User: A leucine sits among glutamates on a helix of my target, a bacterial P-II family nitrogen regulator. How does this minibinder engage it?

Target: MAVVLLAIVLGDSKGLEEILEGFLELGIQGATVLQAEGMGEFLSEEVPIFAGLRSLFPGRDGRHRLILSVTERTKAQEAVAIVERTVGPLDGRGAGIAFTLPVESLWGLAREL

Starting binder: SRVVRLSREELVELLRELRDSGTYFFFFDEDGGRVSIYVPDDDDDDDDDDGDVVFIVDDLSREELIEVFREVRRQ

Modelled complex:
Amino acid sequence: MAVVLLAIVLGDSKGLEEILEGFLELGIQGATVLQAEGMGEFLSEEVPIFAGLRSLFPGRDGRHRLILSVTERTKAQEAVAIVERTVGPLDGRGAGIAFTLPVESLWGLAREL
Amino acid sequence: SRVVRLSREELVELLRELRDSGTYFFFFDEDGGRVSIYVPDDDDDDDDDDGDVVFIVDDLSREELIEVFREVRRQ
């Protein structure tokens, strides 16, 4: 059983509750929800060299939400599918970004992952 | 930190307050039926006796918590 850190960057708060509802359906017990600023808001739209850079940082108004959850890898993969059903495909067109990192060691309150 | 017990209806209202811009740490201990929401104090200009707050709701099943999130969404 592999444990991962699931990170989801959403361009806004739309769908956040649906995603957390889905986490509960999957047995994911916890999440951290943060407000984050998207790098795209700091880049001028009128400077052409920044156009390519903005595509790496989804969001239209710079009020991104970051969701972090430590869970087993299979649950994280299913959670990404829920995110895509909620906010649309995560294909680089600005709905959001999701990724996982392997967790080498875990300490804390997570008694059941 | 201060611990505050909430009812189910108060949990719905809290999550609505946090929906658009709040930072929080959510944890559901399914075996104990407890939801914990840790809300850090991100405003250090108001320095009375507030600090980080942990909201708890006891005696929730997972199905009831799912319904809480559905109710939050209806607003």

Reply: That leucine is target L24, and binder F26, F28, L65, I66 and F69 cluster around it. The binder's second strand pairs with target Q29, A31 and V33, its arginines meet the glutamates, and its backbone around G22 hydrogen-bonds to target R65. All structures and binding effects here come from computation, not experiment.

User: What does G22V do?

Reply: Predicted binding is reduced. Binder G22 sits in a loop, bonding to target R65 through its backbone, and with valine there is no reliable model of the complex. The loop may need glycine's flexibility.

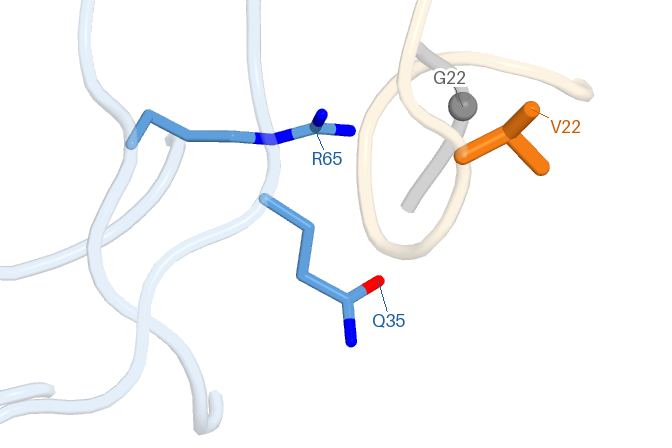
G22V is shown near target Q35 and R65, with the old side chain gray, the new one orange and target residues blue. Dashes in these pictures mark polar contacts in a single prediction; the text goes by what most predictions agree on, which may be fewer bonds.

User: And L18D/F25R/F26T?

Reply: This mutant has reduced predicted binding and no dependable pose. Binder L18, in the first helix, and F25, in the pairing strand, only graze the target, whereas F26 rests against target L24. Threonine may cover that leucine poorly, but the three swaps cannot be separated.

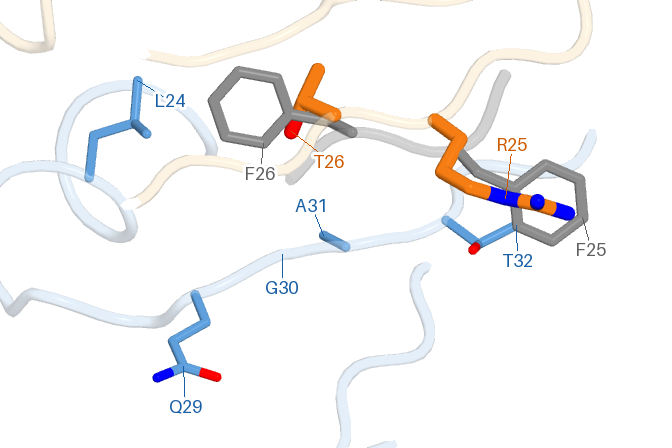
F26T and F25R appear with target L24, A31 and T32.

User: How about F26V/R62A?

Reply: Predicted binding is reduced, and the binder's placement is uncertain. Both positions originally meet target L24: binder F26 through its ring, and R62, from the second helix, through a hydrogen bond to the leucine's backbone. Shortening both probably leaves it less well held.

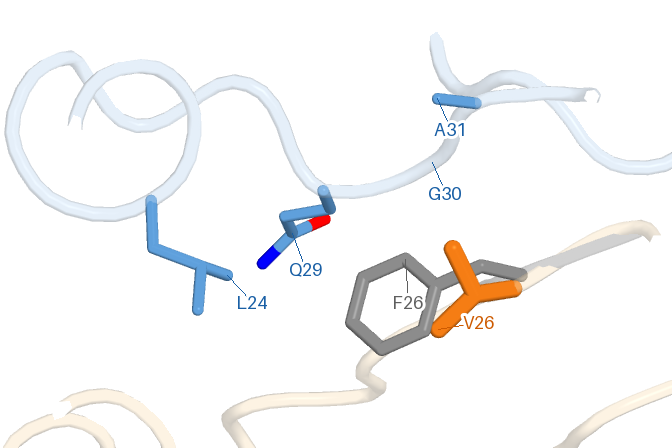
F26V is drawn beside target L24 and A31.

User: What happens with L18K/Y24K/F69P?

Reply: The swaps reduce predicted binding, leaving no trustworthy pose. Originally binder L18 skims target R65, Y24 lies against target V33, and F69 covers target E17, L20 and L24. Lysines bring charge to nonpolar positions, and proline could disrupt the second helix; any of these might be responsible.

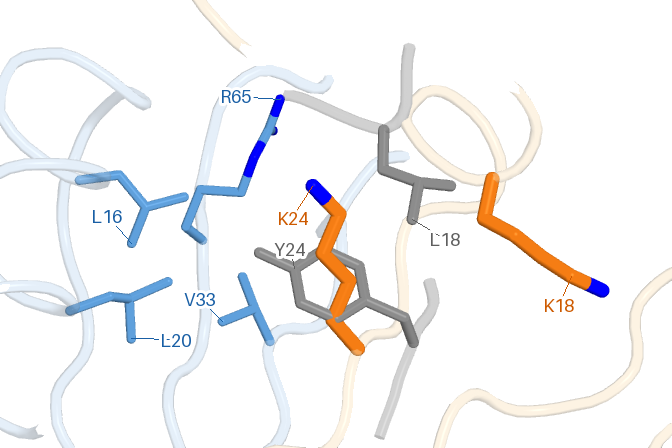
Y24K and L18K are shown with target L20, V33 and R65.

User: What about F25H/F26L?

Reply: Predicted binding is improved, making this the best design so far. Binder F25 hardly reached target T32, but histidine packs against it and forms a hydrogen bond. Binder L26 keeps the backbone pairing with target A31 while giving up contact with target L24, and binder F28 loses one bond to target Q29. A polar ring facing threonine plausibly explains the gain, though neither swap is tested alone.

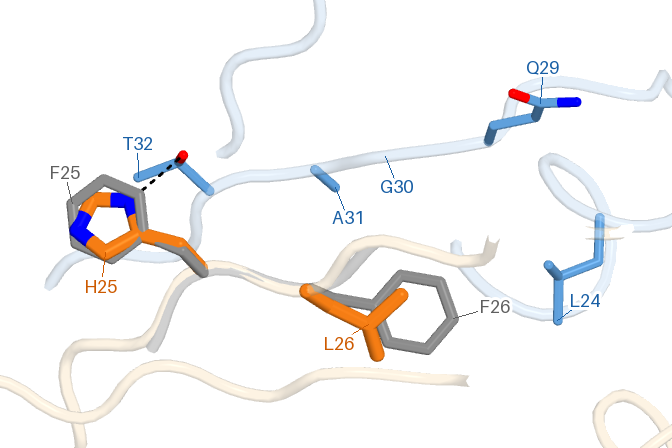
F26L and F25H sit alongside target L24, A31 and T32.

User: Building on that, F27Y?

Reply: Predicted binding is essentially unchanged. Binder F27, on the pairing strand, only brushes target Q29 and G30. Tyrosine hydrogen-bonds to Q29 and the backbone of target A110, and also reaches target L113. These extra contacts bring no clear benefit, so phenylalanine stays.

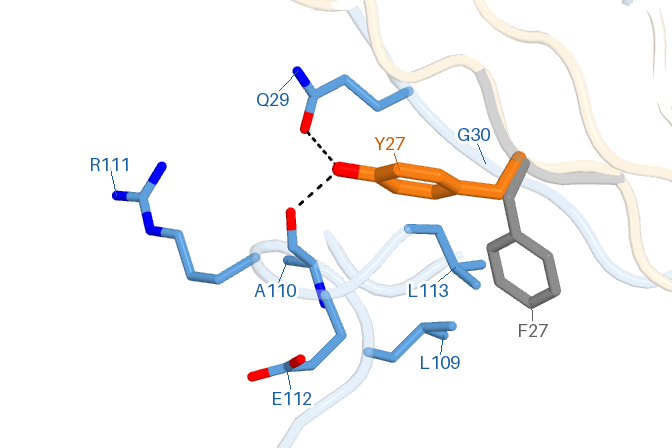
F27Y is pictured with target Q29, A110 and L113.

User: And F27L?

Reply: It leaves predicted binding about the same and is not kept. Leucine skims target Q29 and G30 just as phenylalanine does, suggesting that an aromatic ring is dispensable here.

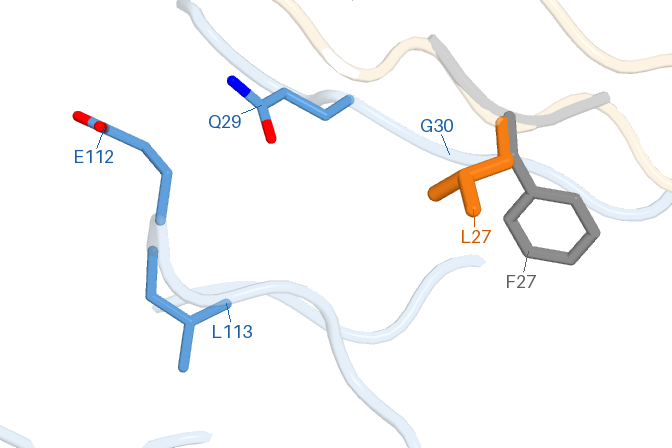
F27L appears near target Q29 and G30.

User: How does R19L/H25Y/R70D fare?

Reply: Predicted binding is greatly reduced. Binder R19 loses its salt bridge to target E17, although leucine still packs there. Tyrosine at binder 25 lies along the target strand without histidine's bond to T32. Binder R70 paired with target E21 and E25, whereas aspartate puts a negative charge beside E21. Binder R73's bridge to target E18 also goes. Poorer charge matching probably contributes, but no swap is isolated.

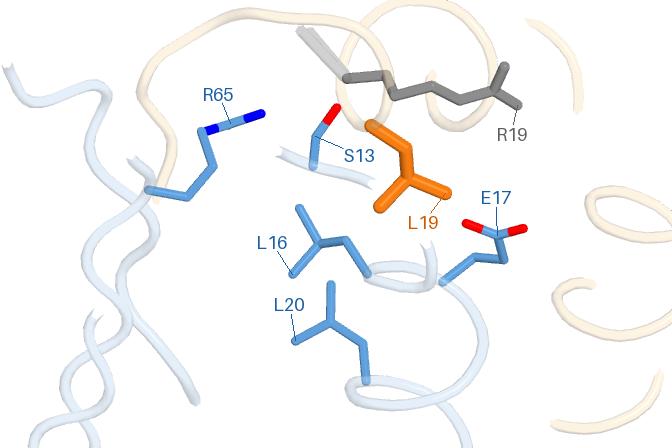
R19L is shown with target S13, L16, E17 and R65.

User: What of D20W/F27S/F69I?

Reply: This combination has reduced predicted binding. Binder D20, in the loop, has a backbone bond to target R65 that disappears with tryptophan. Serine at binder 27 remains peripheral. Isoleucine at binder 69 touches target E17 and E21 but loses L20 and L24. The lost bond and thinner nonpolar cover may outweigh binder H25's new contacts with target A31.

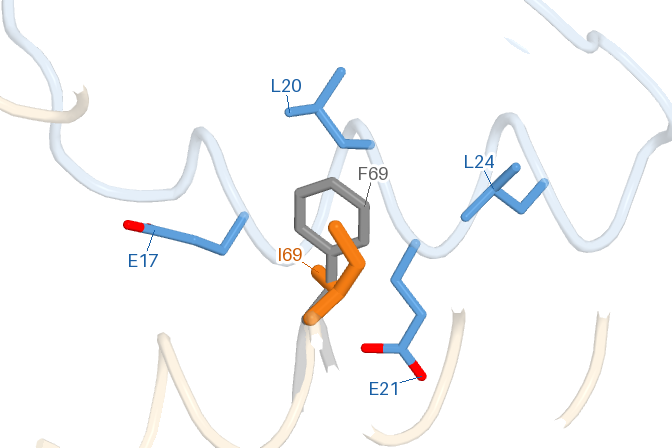
F69I faces target E17, L20, E21 and L24.

User: What does R62P do alone?

Reply: It reduces predicted binding. Binder R62 packs against target L24 and bonds to its backbone, while proline makes no lasting contact. Binder I66 and R73 also lose some packing, so proline may unsettle the helix as well as remove a useful side chain.

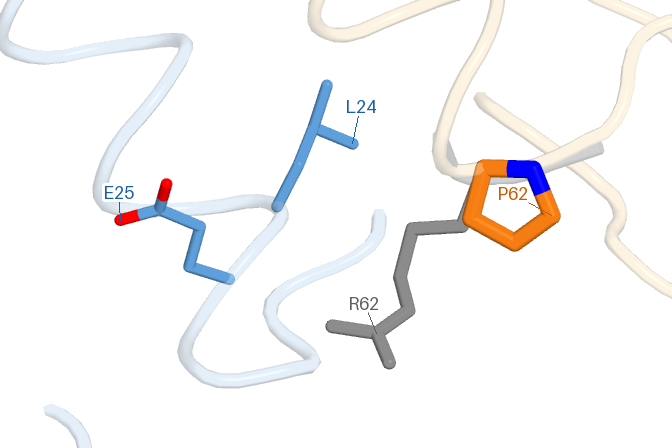
R62P is drawn with target L24 and E25.

User: And L18P?

Reply: Predicted binding is sharply reduced. In the best design so far, the backbone of binder L18 bonds to target R65. Proline loses that bond, binder G22 loses its own, and binder R19 separates from target E17, although binder D20 gains contact with target R63. Proline likely distorts the first helix and the loop after it.

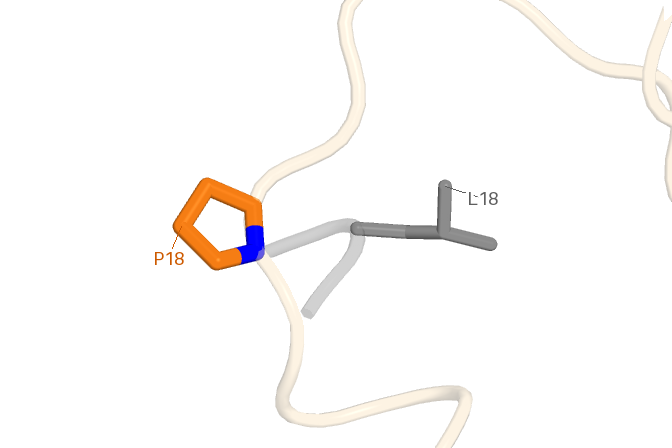
L18P is shown with the old binder laid onto the new pose, and no target residue is close enough to draw.

User: How about R19Q/R62Y/R73K?

Reply: There is a large reduction in predicted binding, with no credible pose. Binder R19 formed a salt bridge with target E17, R62 held target L24, and R73 bridged target E18 and E21. Glutamine drops the charge, tyrosine changes the shape, and lysine offers fewer hydrogen bonds. Their individual costs are unknown.

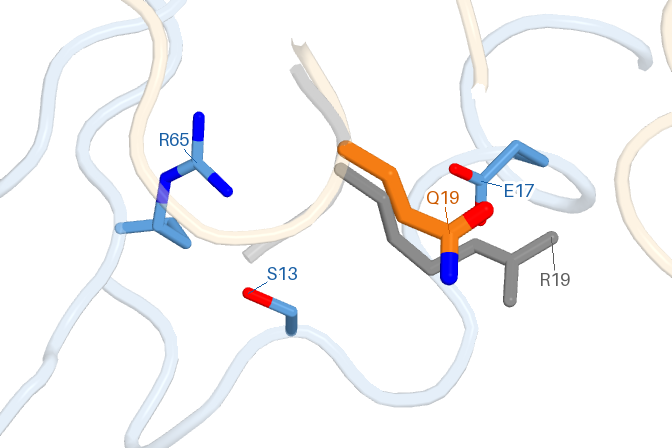
R19Q appears beside target S13, E17 and R65.

User: What comes of T23D?

Reply: Predicted binding is improved, and this becomes the best design so far. Binder T23, in the loop just before the pairing strand, leans on target L34. Aspartate keeps that contact and adds a hydrogen bond to the backbone of target Q35, which probably secures this end of the strand.

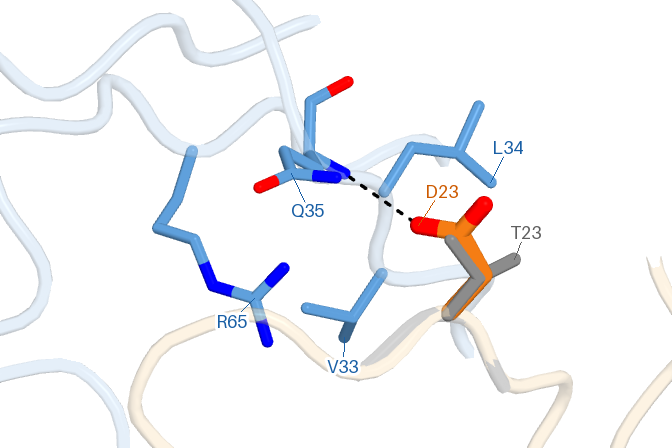
T23D is shown with target V33, L34, Q35 and R65.

User: With that in place, G22V/F27N?

Reply: Predicted binding is strongly reduced. Binder V22 keeps the backbone bond to target R65, but binder L18 loses its own. Binder F27, which now packs against target Q29 and A110, becomes an asparagine that hardly reaches the target. Extra packing on target L20 and L24 does not compensate. G22V is unfavorable alone on the starting design, so it is a likely contributor, though asparagine may add to the loss.

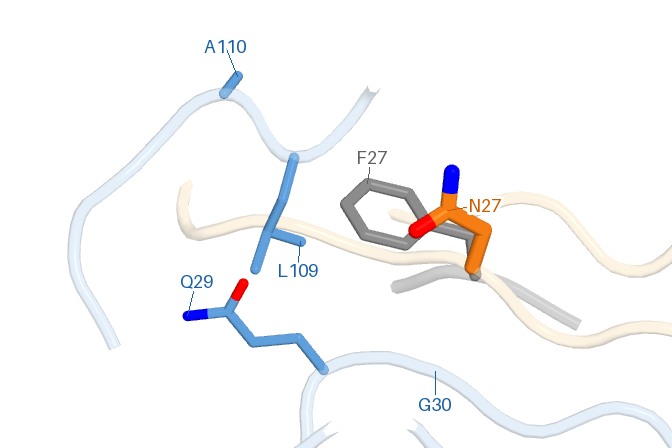
F27N is pictured near target Q29, G30 and A110.

User: And S21N/V54L?

Reply: The pair leaves predicted binding about unchanged and is dropped. Binder S21, in the loop, grazes target Q35 and R65, while asparagine bonds to target R63 to no evident advantage. Binder position 54, on the fourth strand, stays off the interface with either residue.

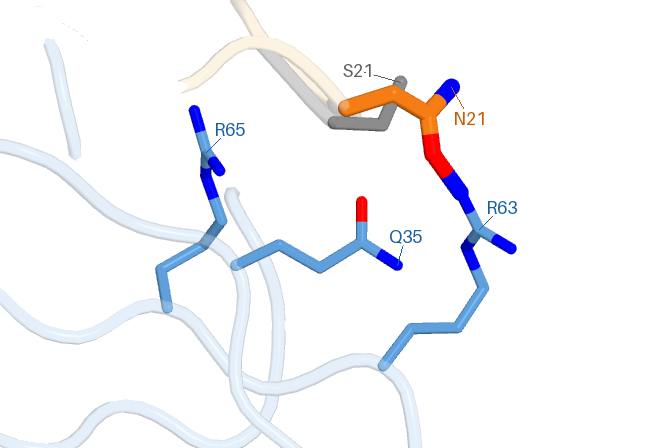
S21N appears with target Q35, R63 and R65.

User: What about D20N?

Reply: Predicted binding shows no real change, so aspartate stays. Binder D20 now hydrogen-bonds to target S13, which asparagine merely brushes. Neither that bond nor the charge seems essential.

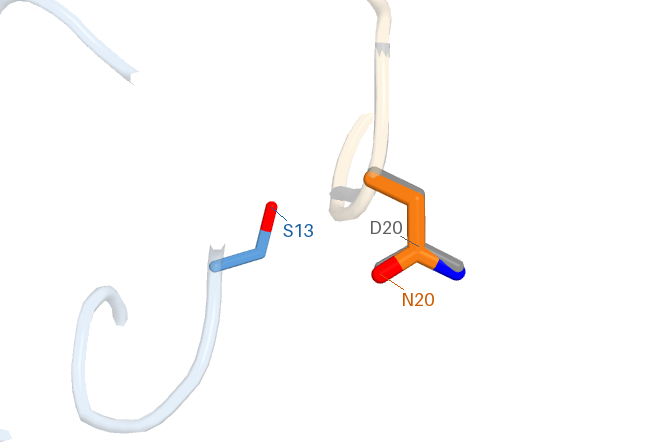
D20N is drawn next to target S13.

User: How does G32E/F55Y/F69L do?

Reply: With these swaps predicted binding is improved, and all are kept. Binder positions 32, in a loop, and 55, on the fourth strand, have no persistent target contact before or after. Leucine at binder 69 keeps target E17 and L20 and trades L24 for E21, while binder R62 gains packing on L24 and binder I66 loses target E25. Leucine may fit the helix surface better, but the other swaps could act through the binder's fold.

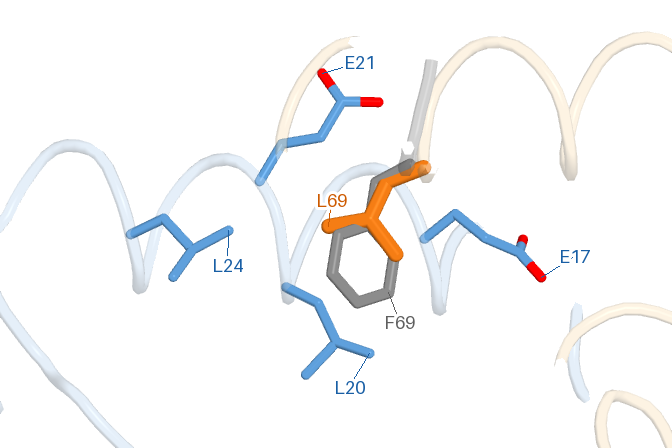
F69L is shown against target E17, L20, E21 and L24.

User: Which design is best overall?

Reply: The one carrying T23D/F25H/F26L/G32E/F55Y/F69L. Its predicted binding is greatly improved over the start, and its interface is modelled with confidence.

Final binder: SRVVRLSREELVELLRELRDSGDYHLFFDEDEGRVSIYVPDDDDDDDDDDGDVVYIVDDLSREELIEVLREVRRQ

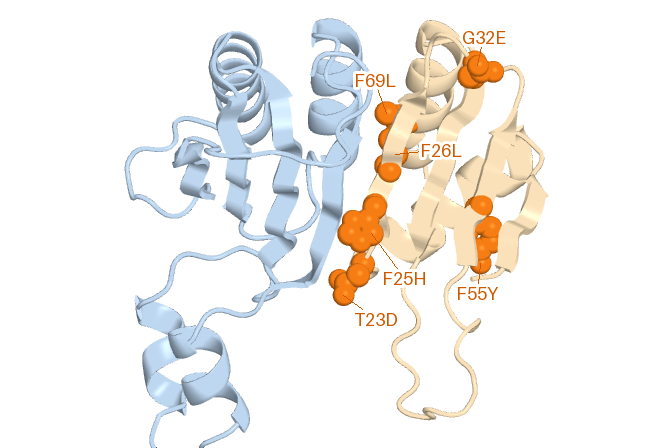
The whole final complex is shown with the target pale blue, the binder pale orange and the changed side chains as orange spheres.

User: So what does this target want from a binder?

Reply: The predictions favor a strand whose backbone, at binder 24, 26 and 28, pairs with target V33, A31 and Q29. Along it they favor aspartate at binder 23 for the backbone of target Q35 and, less certainly, histidine at 25 for target T32. Binder 27 accepts phenylalanine, tyrosine or leucine.

On the target helix, they favor nonpolar cover for L20 and L24, supplied by binder F28, L65, I66 and L69, with binder R62 reaching the backbone of L24. Arginines at binder 19, 70 and 73 suit target E17, E18 and E21, though that evidence comes from combined swaps. Glycine at binder 22 suits the loop that meets target R65.

They disfavor proline in the contacting helices and valine at binder 22. Mutants with an acid facing the glutamates, or with threonine or valine at binder 26, also have reduced predicted binding, though other swaps accompany those changes.